Researcher: The target is ribosome-binding factor A from Microcystis: MANDRRVSRVSSLIKREVSQMLLMEIKDDRVGAGMVSVTDVDLSHDLQHAKIFVSIYGNEDAKAETMAGLKASAGFVRRELGQRIRLRRTPEVVFLEDSSLERGDRMLHLLDHIKTDRPPEDDDSEEE

The starting minibinder is: GYYQELRKKFLEENLEKIFEVIKERIKEAVKDLSEKQYEIFALFSYQTFKNNYAYLPDEIEFSEETFKEFLDSFLKKQLKKYKKVASQ

Folding the sequences together gives this model.
Amino acid sequence: MANDRRVSRVSSLIKREVSQMLLMEIKDDRVGAGMVSVTDVDLSHDLQHAKIFVSIYGNEDAKAETMAGLKASAGFVRRELGQRIRLRRTPEVVFLEDSSLERGDRMLHLLDHIKTDRPPEDDDSEEE
Amino acid sequence: GYYQELRKKFLEENLEKIFEVIKERIKEAVKDLSEKQYEIFALFSYQTFKNNYAYLPDEIEFSEETFKEFLDSFLKKQLKKYKKVASQ
């Protein structure tokens, strides 16, 4: 109810802030080895654990280097999140790889935008 | 918020067009990729763009002009990175 809405709202804020940090502020050069996009944030109901899912495009060496840089930056990311979102206790942050964008699942990611924000009320689907 | 809802609605109503615009901009800047690779780059771009644009604070005004400026600024940064990645 209210707690679920809070978790969802904080998850969206985390997604935006981490995406912005990846664009502009993370200084570990390894993060730039591949092309990185945040695909999802899984925040626990107690707001103490945040799984940040990323897709990475690049060869195997670039992906490994990017993940190492992200893991090394987790402390910085956690600290910045605590300041920007003003949580009483900042969530632990872990980065996990998600290969969905790399596979080119265009329909899934376009529909995820629609489903995550709100379900269709009167849609083109006759089977709902 | 008012402006956040307008941004989300605009993205939903123009999803295919925005994706195709992004893909065409990538094709202009980065040559000799397969069609599948162009779609992957466009997906990465759209996801990152949505993360930064759709969830902007409601104090940030929505208009088609501000959308176009945000998208153009975003793509200029991303296309430099794509040239580097594509050369690997």
């Amino acid at each position: 109810m209210a707690n679920d809405r809070r978790v969802s709202r904080v998850s969206s804020l985390i997604k935006r802030e981490v995406s912005q940090m990846l664009l502009m502020e993370i200084k570990d050069d390894r993060v730039g080895a591949g092309m990185v996009s945040v695909t999802d944030v899984d925040l626990s109901h107690d707001l103490q654990h945040a799984k940040i899912f990323v897709s990475i495009y690049g060869n195997e060496d670039a992906k490994a280097e990017t993940m190492a840089g992200l893991k090394a930056s987790a402390g910085f990311v956690r600290r910045e999140l605590g300041q920007r979102i003003r949580l009483r206790r900042t969530p632990e942050v872990v980065f996990l790889e998600d290969s969905s964008l790399e596979r080119g699942d265009r329909m899934l990611h376009l529909l995820d935008h629609i489903k995550t924000d709100r379900p269709p009320e009167d849609d083109d689907s006759e089977e709902e | 918020g008012y402006y956040q809802e307008l941004r989300k609605k605009f993205l939903e109503e123009n999803l295919e067009k925005i994706f195709e615009v992004i893909k065409e901009r990538i094709k202009e800047a980065v040559k000799d990729l397969s069609e599948k690779q162009y779609e992957i780059f466009a997906l990465f771009s759209y996801q990152t763009f949505k993360n930064n644009y759709a969830y902007l604070p409601d104090e940030i005004e929505f208009s088609e002009e501000t959308f176009k400026e945000f998208l153009d600024s975003f793509l200029k940064k991303q296309l430099k990175k794509y040239k580097k990645v594509a050369s690997q």

Modeller: All structures and binding outcomes here are computed predictions, not measurements.

Researcher: Is F44I in the binder beneficial, detrimental or neutral?

Modeller: Strongly detrimental, by prediction. F44, on the binder's second helix, nestles among target residues M35, S37, S55, I56, Y57, L101 and E102. With isoleucine, the binder cannot be placed reliably. A shorter, branched side chain probably cannot fill the space the flat ring occupies. The starting design remains the parent, the one we build on.

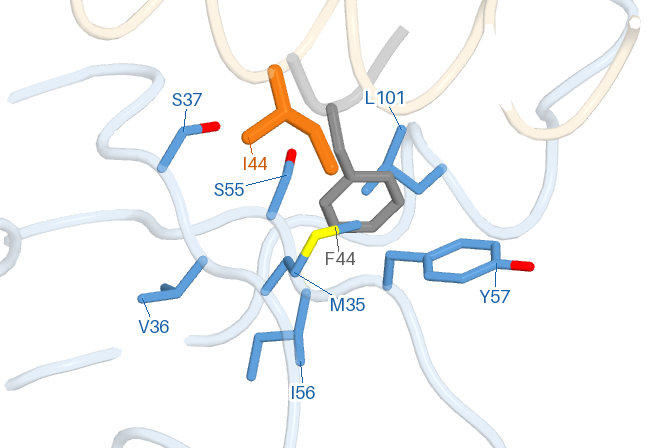
F44I beside target M35, S37, Y57 and L101, with the old side chain gray, the new one orange and target residues blue. These views use one predicted model apiece and draw its polar contacts as dashes; a bond that most other predictions lack is treated as absent in the text.

Researcher: Up, down or flat: binding after F41L?

Modeller: Predicted binding goes down. The binder's F41 rests against target M35 and Y57, and the leucine variant has no dependable bound arrangement to inspect. Leucine is still hydrophobic, so I infer that the ring's broad face matters beside methionine and tyrosine.

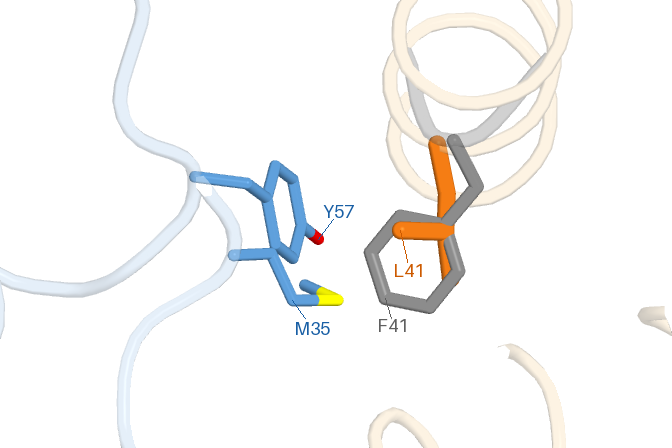
F41L with target M35 and Y57.

Researcher: Can the F44N variant out-bind the parent?

Modeller: No, it is predicted to fall far short, and how it would sit on the target is uncertain. Asparagine is small and polar. Burying its amide near target M35, I56 and L101 would likely cost favorable interactions with water while replacing little of the ring's surface.

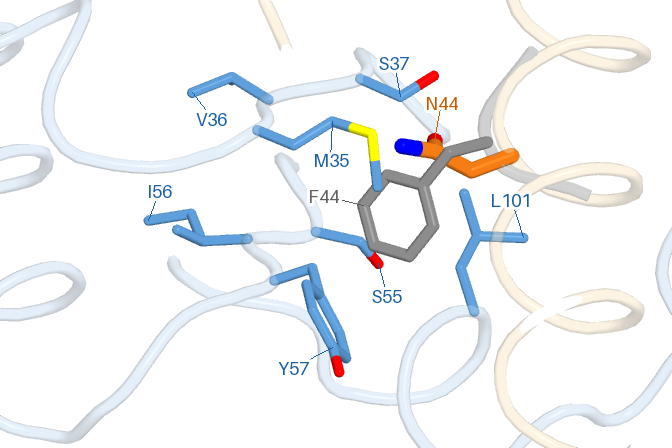
F44N laid onto the parent's pose, among target M35, I56, Y57 and L101.

Researcher: Is the binder worse than the parent after Q47N?

Modeller: No, it is predicted to bind better. Q47, on the binder's second helix, leans against target L101. Asparagine keeps that contact and adds hydrogen bonds to target S37 and the backbone of V38. Shortening the side chain by one methylene seems to put the same amide where its partners can reach it. This variant becomes the parent.

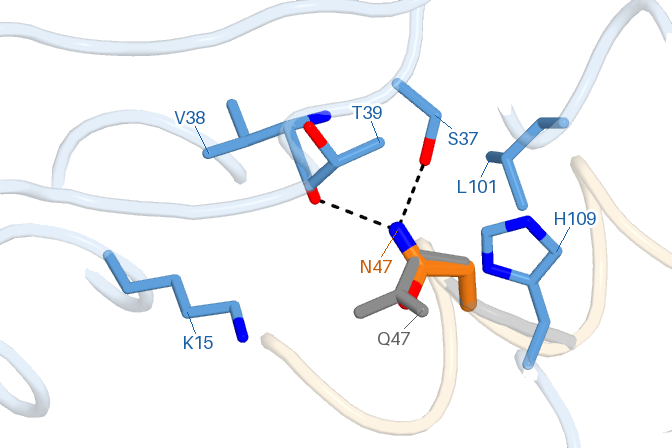
Q47N with target S37, V38, T39 and L101.

Researcher: Should N51Y be considered a downgrade from that parent?

Modeller: No, the prediction is essentially a lateral move. The binder's N51 touches target K15 and hydrogen-bonds to S19 and the V38 backbone. Tyrosine gives up those bonds, keeps K15 and reaches target H113, while binder N52 gains contact with target L23. The added packing may offset the lost bonds. The parent keeps N51.

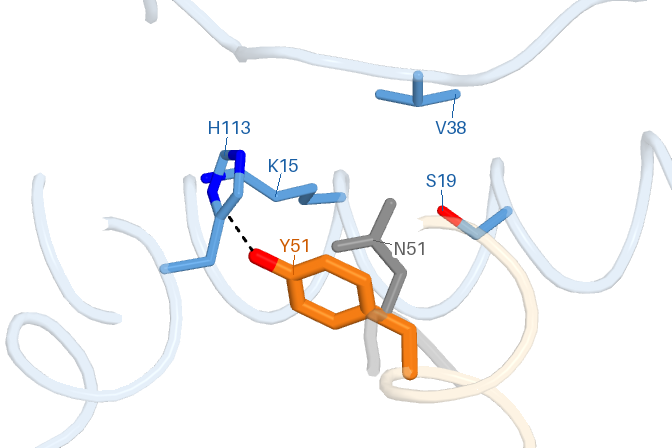
N51Y with target K15, S19, V38 and H113.

Researcher: Which label fits F44Y: beneficial, detrimental or neutral?

Modeller: Detrimental, as modelled. Tyrosine retains most of the ring's contacts and forms a hydrogen bond to target S55. But the binder shifts, and its E16, F19 and E20 lose their hold on target R106, salt bridges included. Accommodating the hydroxyl apparently costs more than its bond returns.

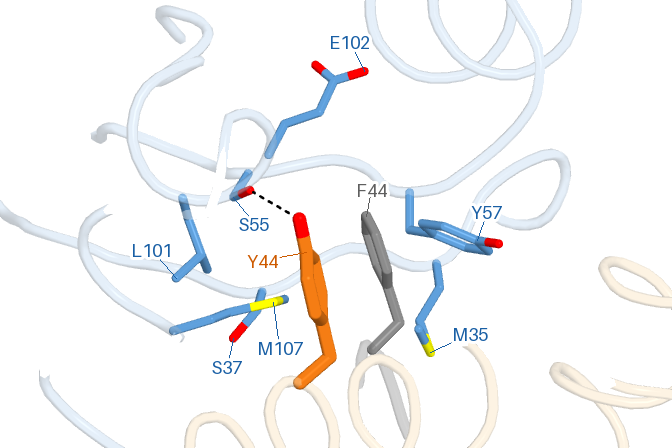
F44Y with target M35, S55, Y57 and L101.

Researcher: Does binding go up, go down or stay flat after N47D?

Modeller: Far down in the prediction, with no trustworthy placement of the binder. Aspartate has nearly the shape of asparagine, but it is charged and its side chain cannot donate a hydrogen bond. That probably disrupts the pairing with target S37 and the V38 backbone, and leaves a charge beside hydrophobic L101.

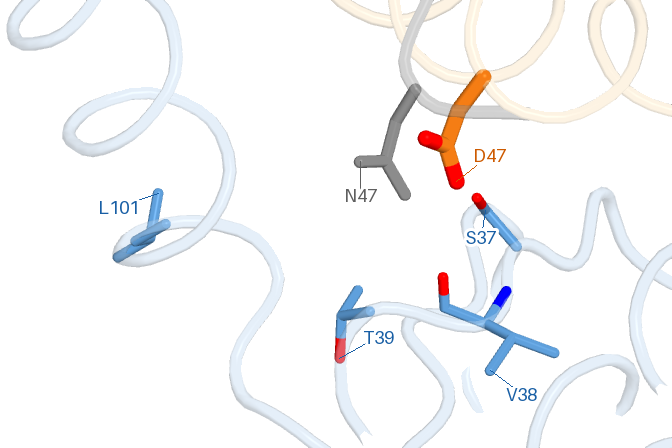
N47D with target S37, V38, T39 and L101.

Researcher: Can I40L out-bind the parent?

Modeller: No, its computed binding falls short. The binder's I40 lies against target Y57, whereas leucine meets E102 and the binder moves. Its Q78 and K81 gain contact with target M35, but its Q37 loses a hydrogen bond to Y57. Since isoleucine and leucine are isomers, the position of the branch is the likely cause.

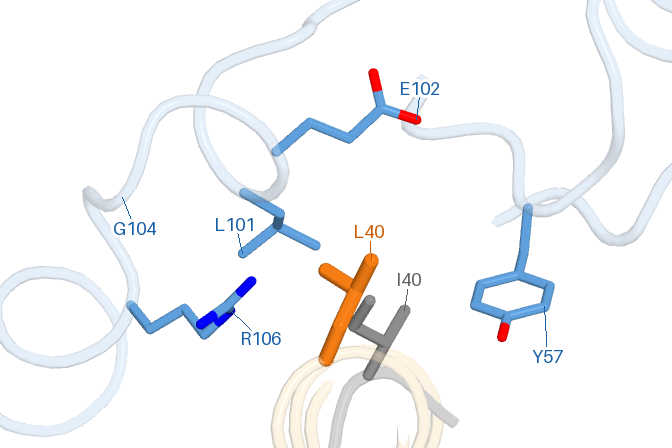
I40L with target Y57, L101 and E102.

Researcher: Does T48A make a worse binder than the parent?

Modeller: Yes, it is expected to bind worse. The hydroxyl of T48, on the binder's second helix, hydrogen-bonds to target S37. Alanine has no hydroxyl and only grazes that serine, so the missing bond is the simplest explanation.

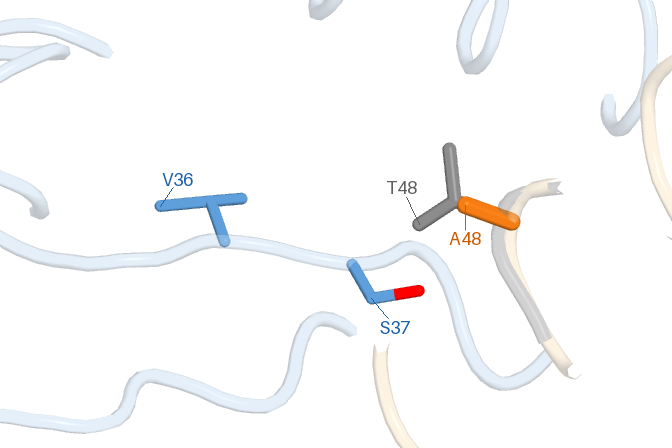
T48A with target V36 and S37.

Researcher: Would T48M count as a downgrade?

Modeller: Yes, a large predicted downgrade. Methionine touches target S37 without the hydrogen bond. Despite some new packing elsewhere, binder N51 loses target K15 and the V38 backbone, and binder E16 loses its salt bridge to R106. Taken with alanine, this suggests the site needs a hydroxyl and has little room for a long side chain.

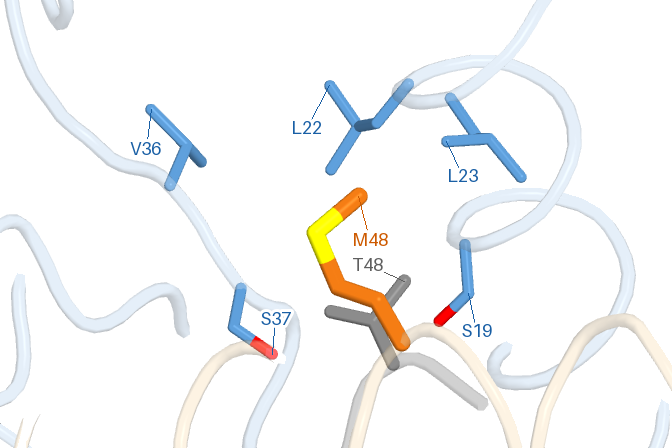
T48M with target S19, L22, L23 and S37.

Researcher: Beneficial, detrimental or neutral: L15F?

Modeller: Neutral, by prediction. L15, on the binder's first helix, contacts target L110. Phenylalanine meets target L108 and L111 instead, and binder Y46 also lets go of L110. It looks like an even exchange of hydrophobic contacts, and the parent keeps leucine.

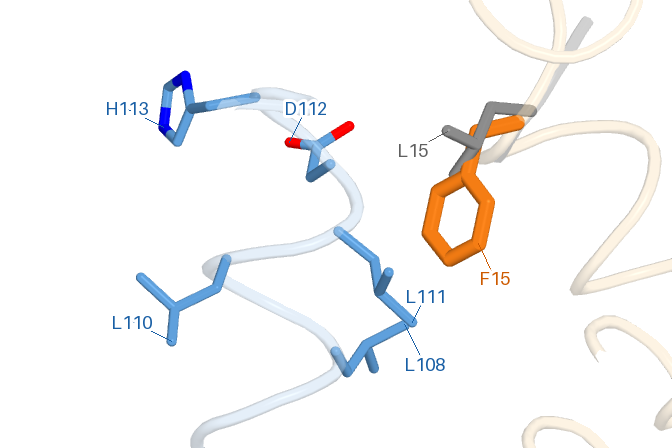
L15F with target L108, L110 and L111.

Researcher: Is binding up, down or flat with Q37F?

Modeller: Sharply down, as computed. Q37, on the binder's second helix, hydrogen-bonds to target Y57, while phenylalanine simply rests against it. Losing the polar partner may contribute, but the contacts do not explain so large a drop.

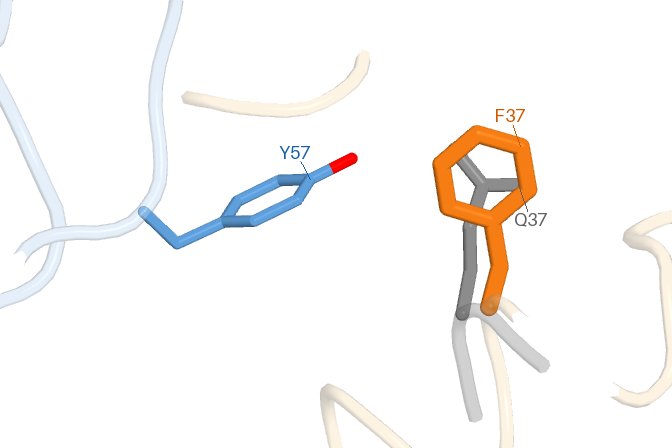
Q37F with target Y57.

Researcher: Could F44W bind more tightly than the parent?

Modeller: No, the prediction puts it far behind and gives no reliable bound structure. The larger indole probably does not fit the hollow between target M35, Y57 and L101. Along with tyrosine, it suggests that being aromatic is not enough here.

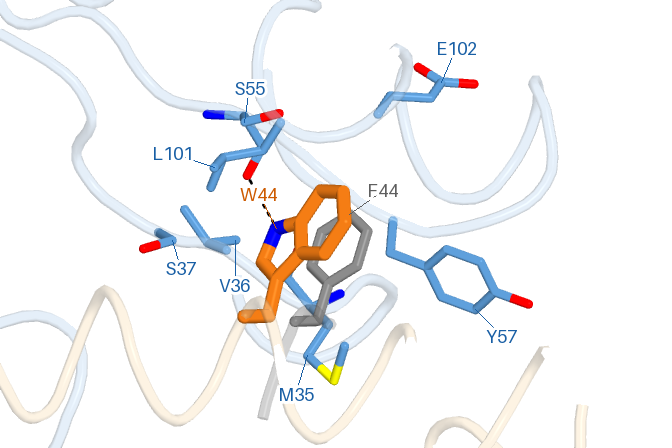
F44W with target M35, S55, Y57 and L101.

Researcher: Is the binder any worse after E5D?

Modeller: No, it is predicted to bind about the same. Position 5, on the binder's first helix, makes no lasting contact with the target as either residue, and the substitution preserves the charge. E5 stays.

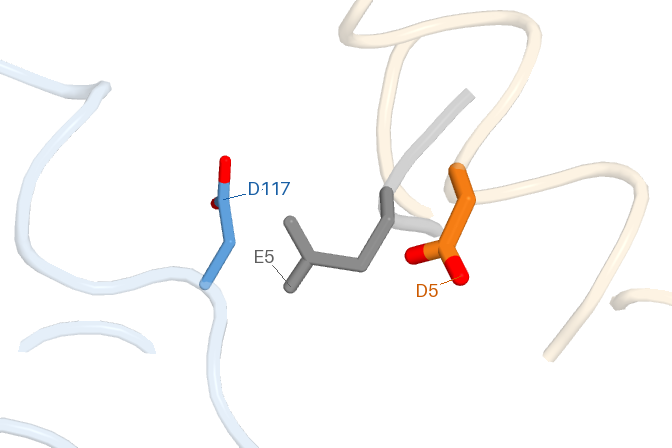
E5D with target D117.

Researcher: Is F44I a downgrade when the parent carries N47?

Modeller: Yes, a severe one in the prediction, as in the earlier trial. The parent's F44 is surrounded by target residues including M35, V36, Y57 and L101, and the isoleucine variant again has no convincing placement. The hydrogen bonds from binder N47 apparently cannot make up for the ring.

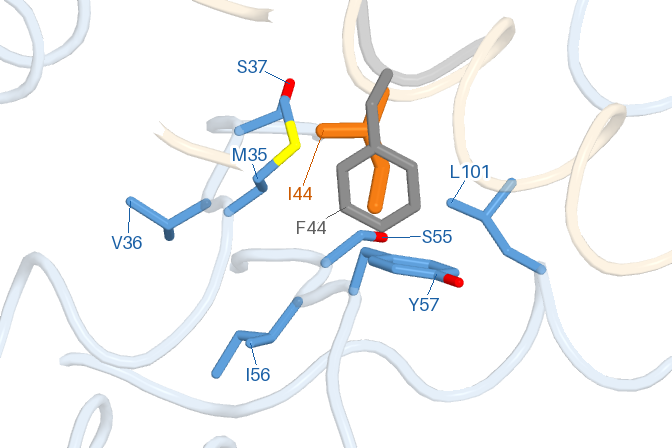
F44I with target M35, V36, Y57 and L101.

Researcher: Would you call L43W beneficial, detrimental or neutral?

Modeller: Highly detrimental to modelled binding. L43, on the binder's second helix, fits against target G104 and R106. Tryptophan meets M107 instead and the binder shifts: its L15 leaves target L110, and its E16 and F19 leave R106. The bulk seems to displace the first helix, with only partial compensation from F19 reaching target L111.

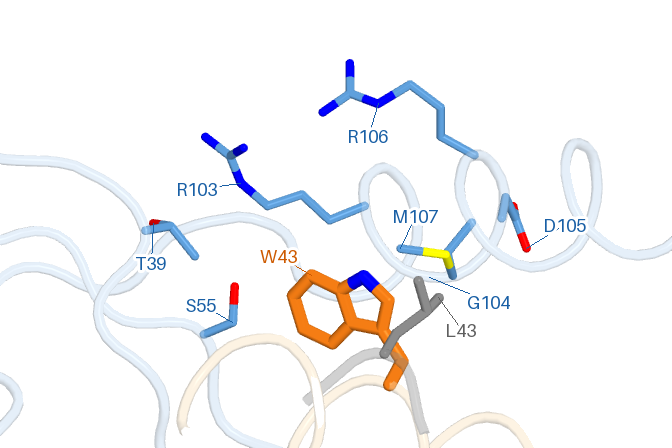
L43W with target G104, R106 and M107.

Researcher: Up, down or flat for N52I?

Modeller: Predicted binding goes far up. N52, on the binder's second helix, only skims target R16, S19, Q20 and L23. Isoleucine settles against S19 and Q20, and the binder repositions, bringing its L43 to target M107 and its K77 to target L23. Binder E16, F19 and E20 lose R106, as with F44Y, so those contacts appear dispensable when packing improves elsewhere. N52I joins the parent.

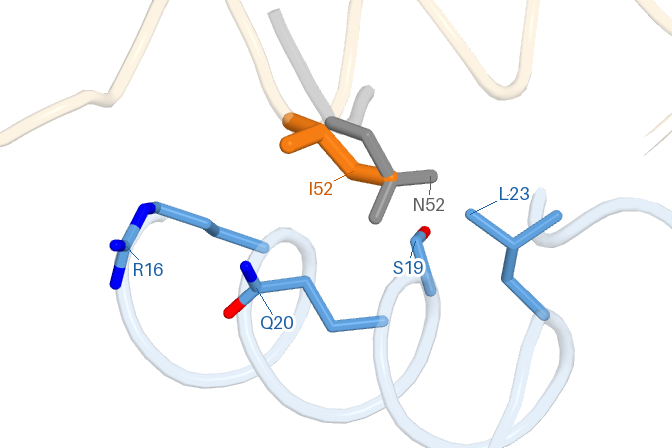
N52I with target R16, S19, Q20 and L23.

Researcher: Can Y82I out-bind this parent?

Modeller: Yes, it is predicted to. Both residues touch target M35 from the binder's third helix. With isoleucine, binder K84 gains a hydrogen bond to the target's D29 backbone and contact with G32, and binder V85 reaches G34, although binder Q78 leaves L23. The smaller side chain may let this end of the helix lie closer. The substitution is kept.

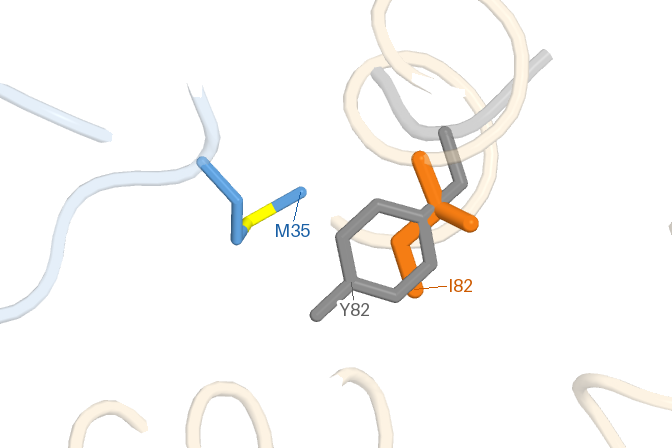
Y82I with target M35.

Researcher: Which design comes out best overall?

Modeller: Q47N+N52I+Y82I, which has a confidently modelled interface and far better predicted binding than the start. Its sequence is: GYYQELRKKFLEENLEKIFEVIKERIKEAVKDLSEKQYEIFALFSYNTFKNIYAYLPDEIEFSEETFKEFLDSFLKKQLKKIKKVASQ

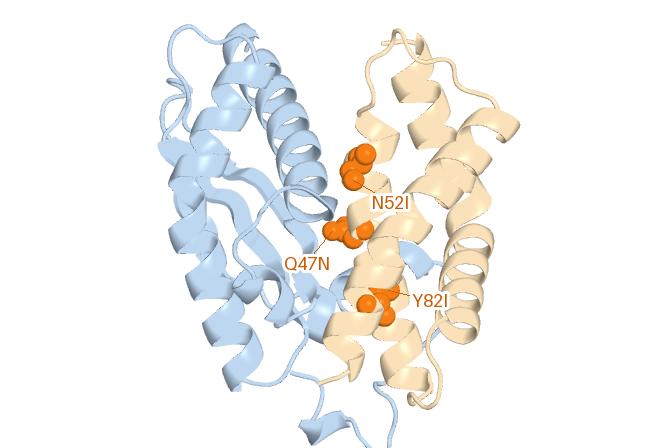
The whole final complex, with the target pale blue, the binder pale orange and the side chains of Q47N+N52I+Y82I as orange spheres.

Researcher: What does this target want from a binder?

Modeller: The predictions favor a closely fitted second helix, centered on phenylalanine at binder position 44 among target M35, Y57 and L101. Around it they prefer aromatic F41, branched I40 and moderately sized L43. Beside that core, they favor compact, neutral hydrogen-bonding residues, N47 and T48, facing target S37 and the V38 backbone. Further out, isoleucine suits position 52, against target S19 and Q20, and position 82, against M35.

Binder positions 5, 15 and 51 tolerate the substitutions tried. The predictions argue against smaller, larger or more polar residues at 44, a negative charge at 47, tryptophan at 43, and nonpolar replacements for the hydrogen-bonding side chains at 37 and 48.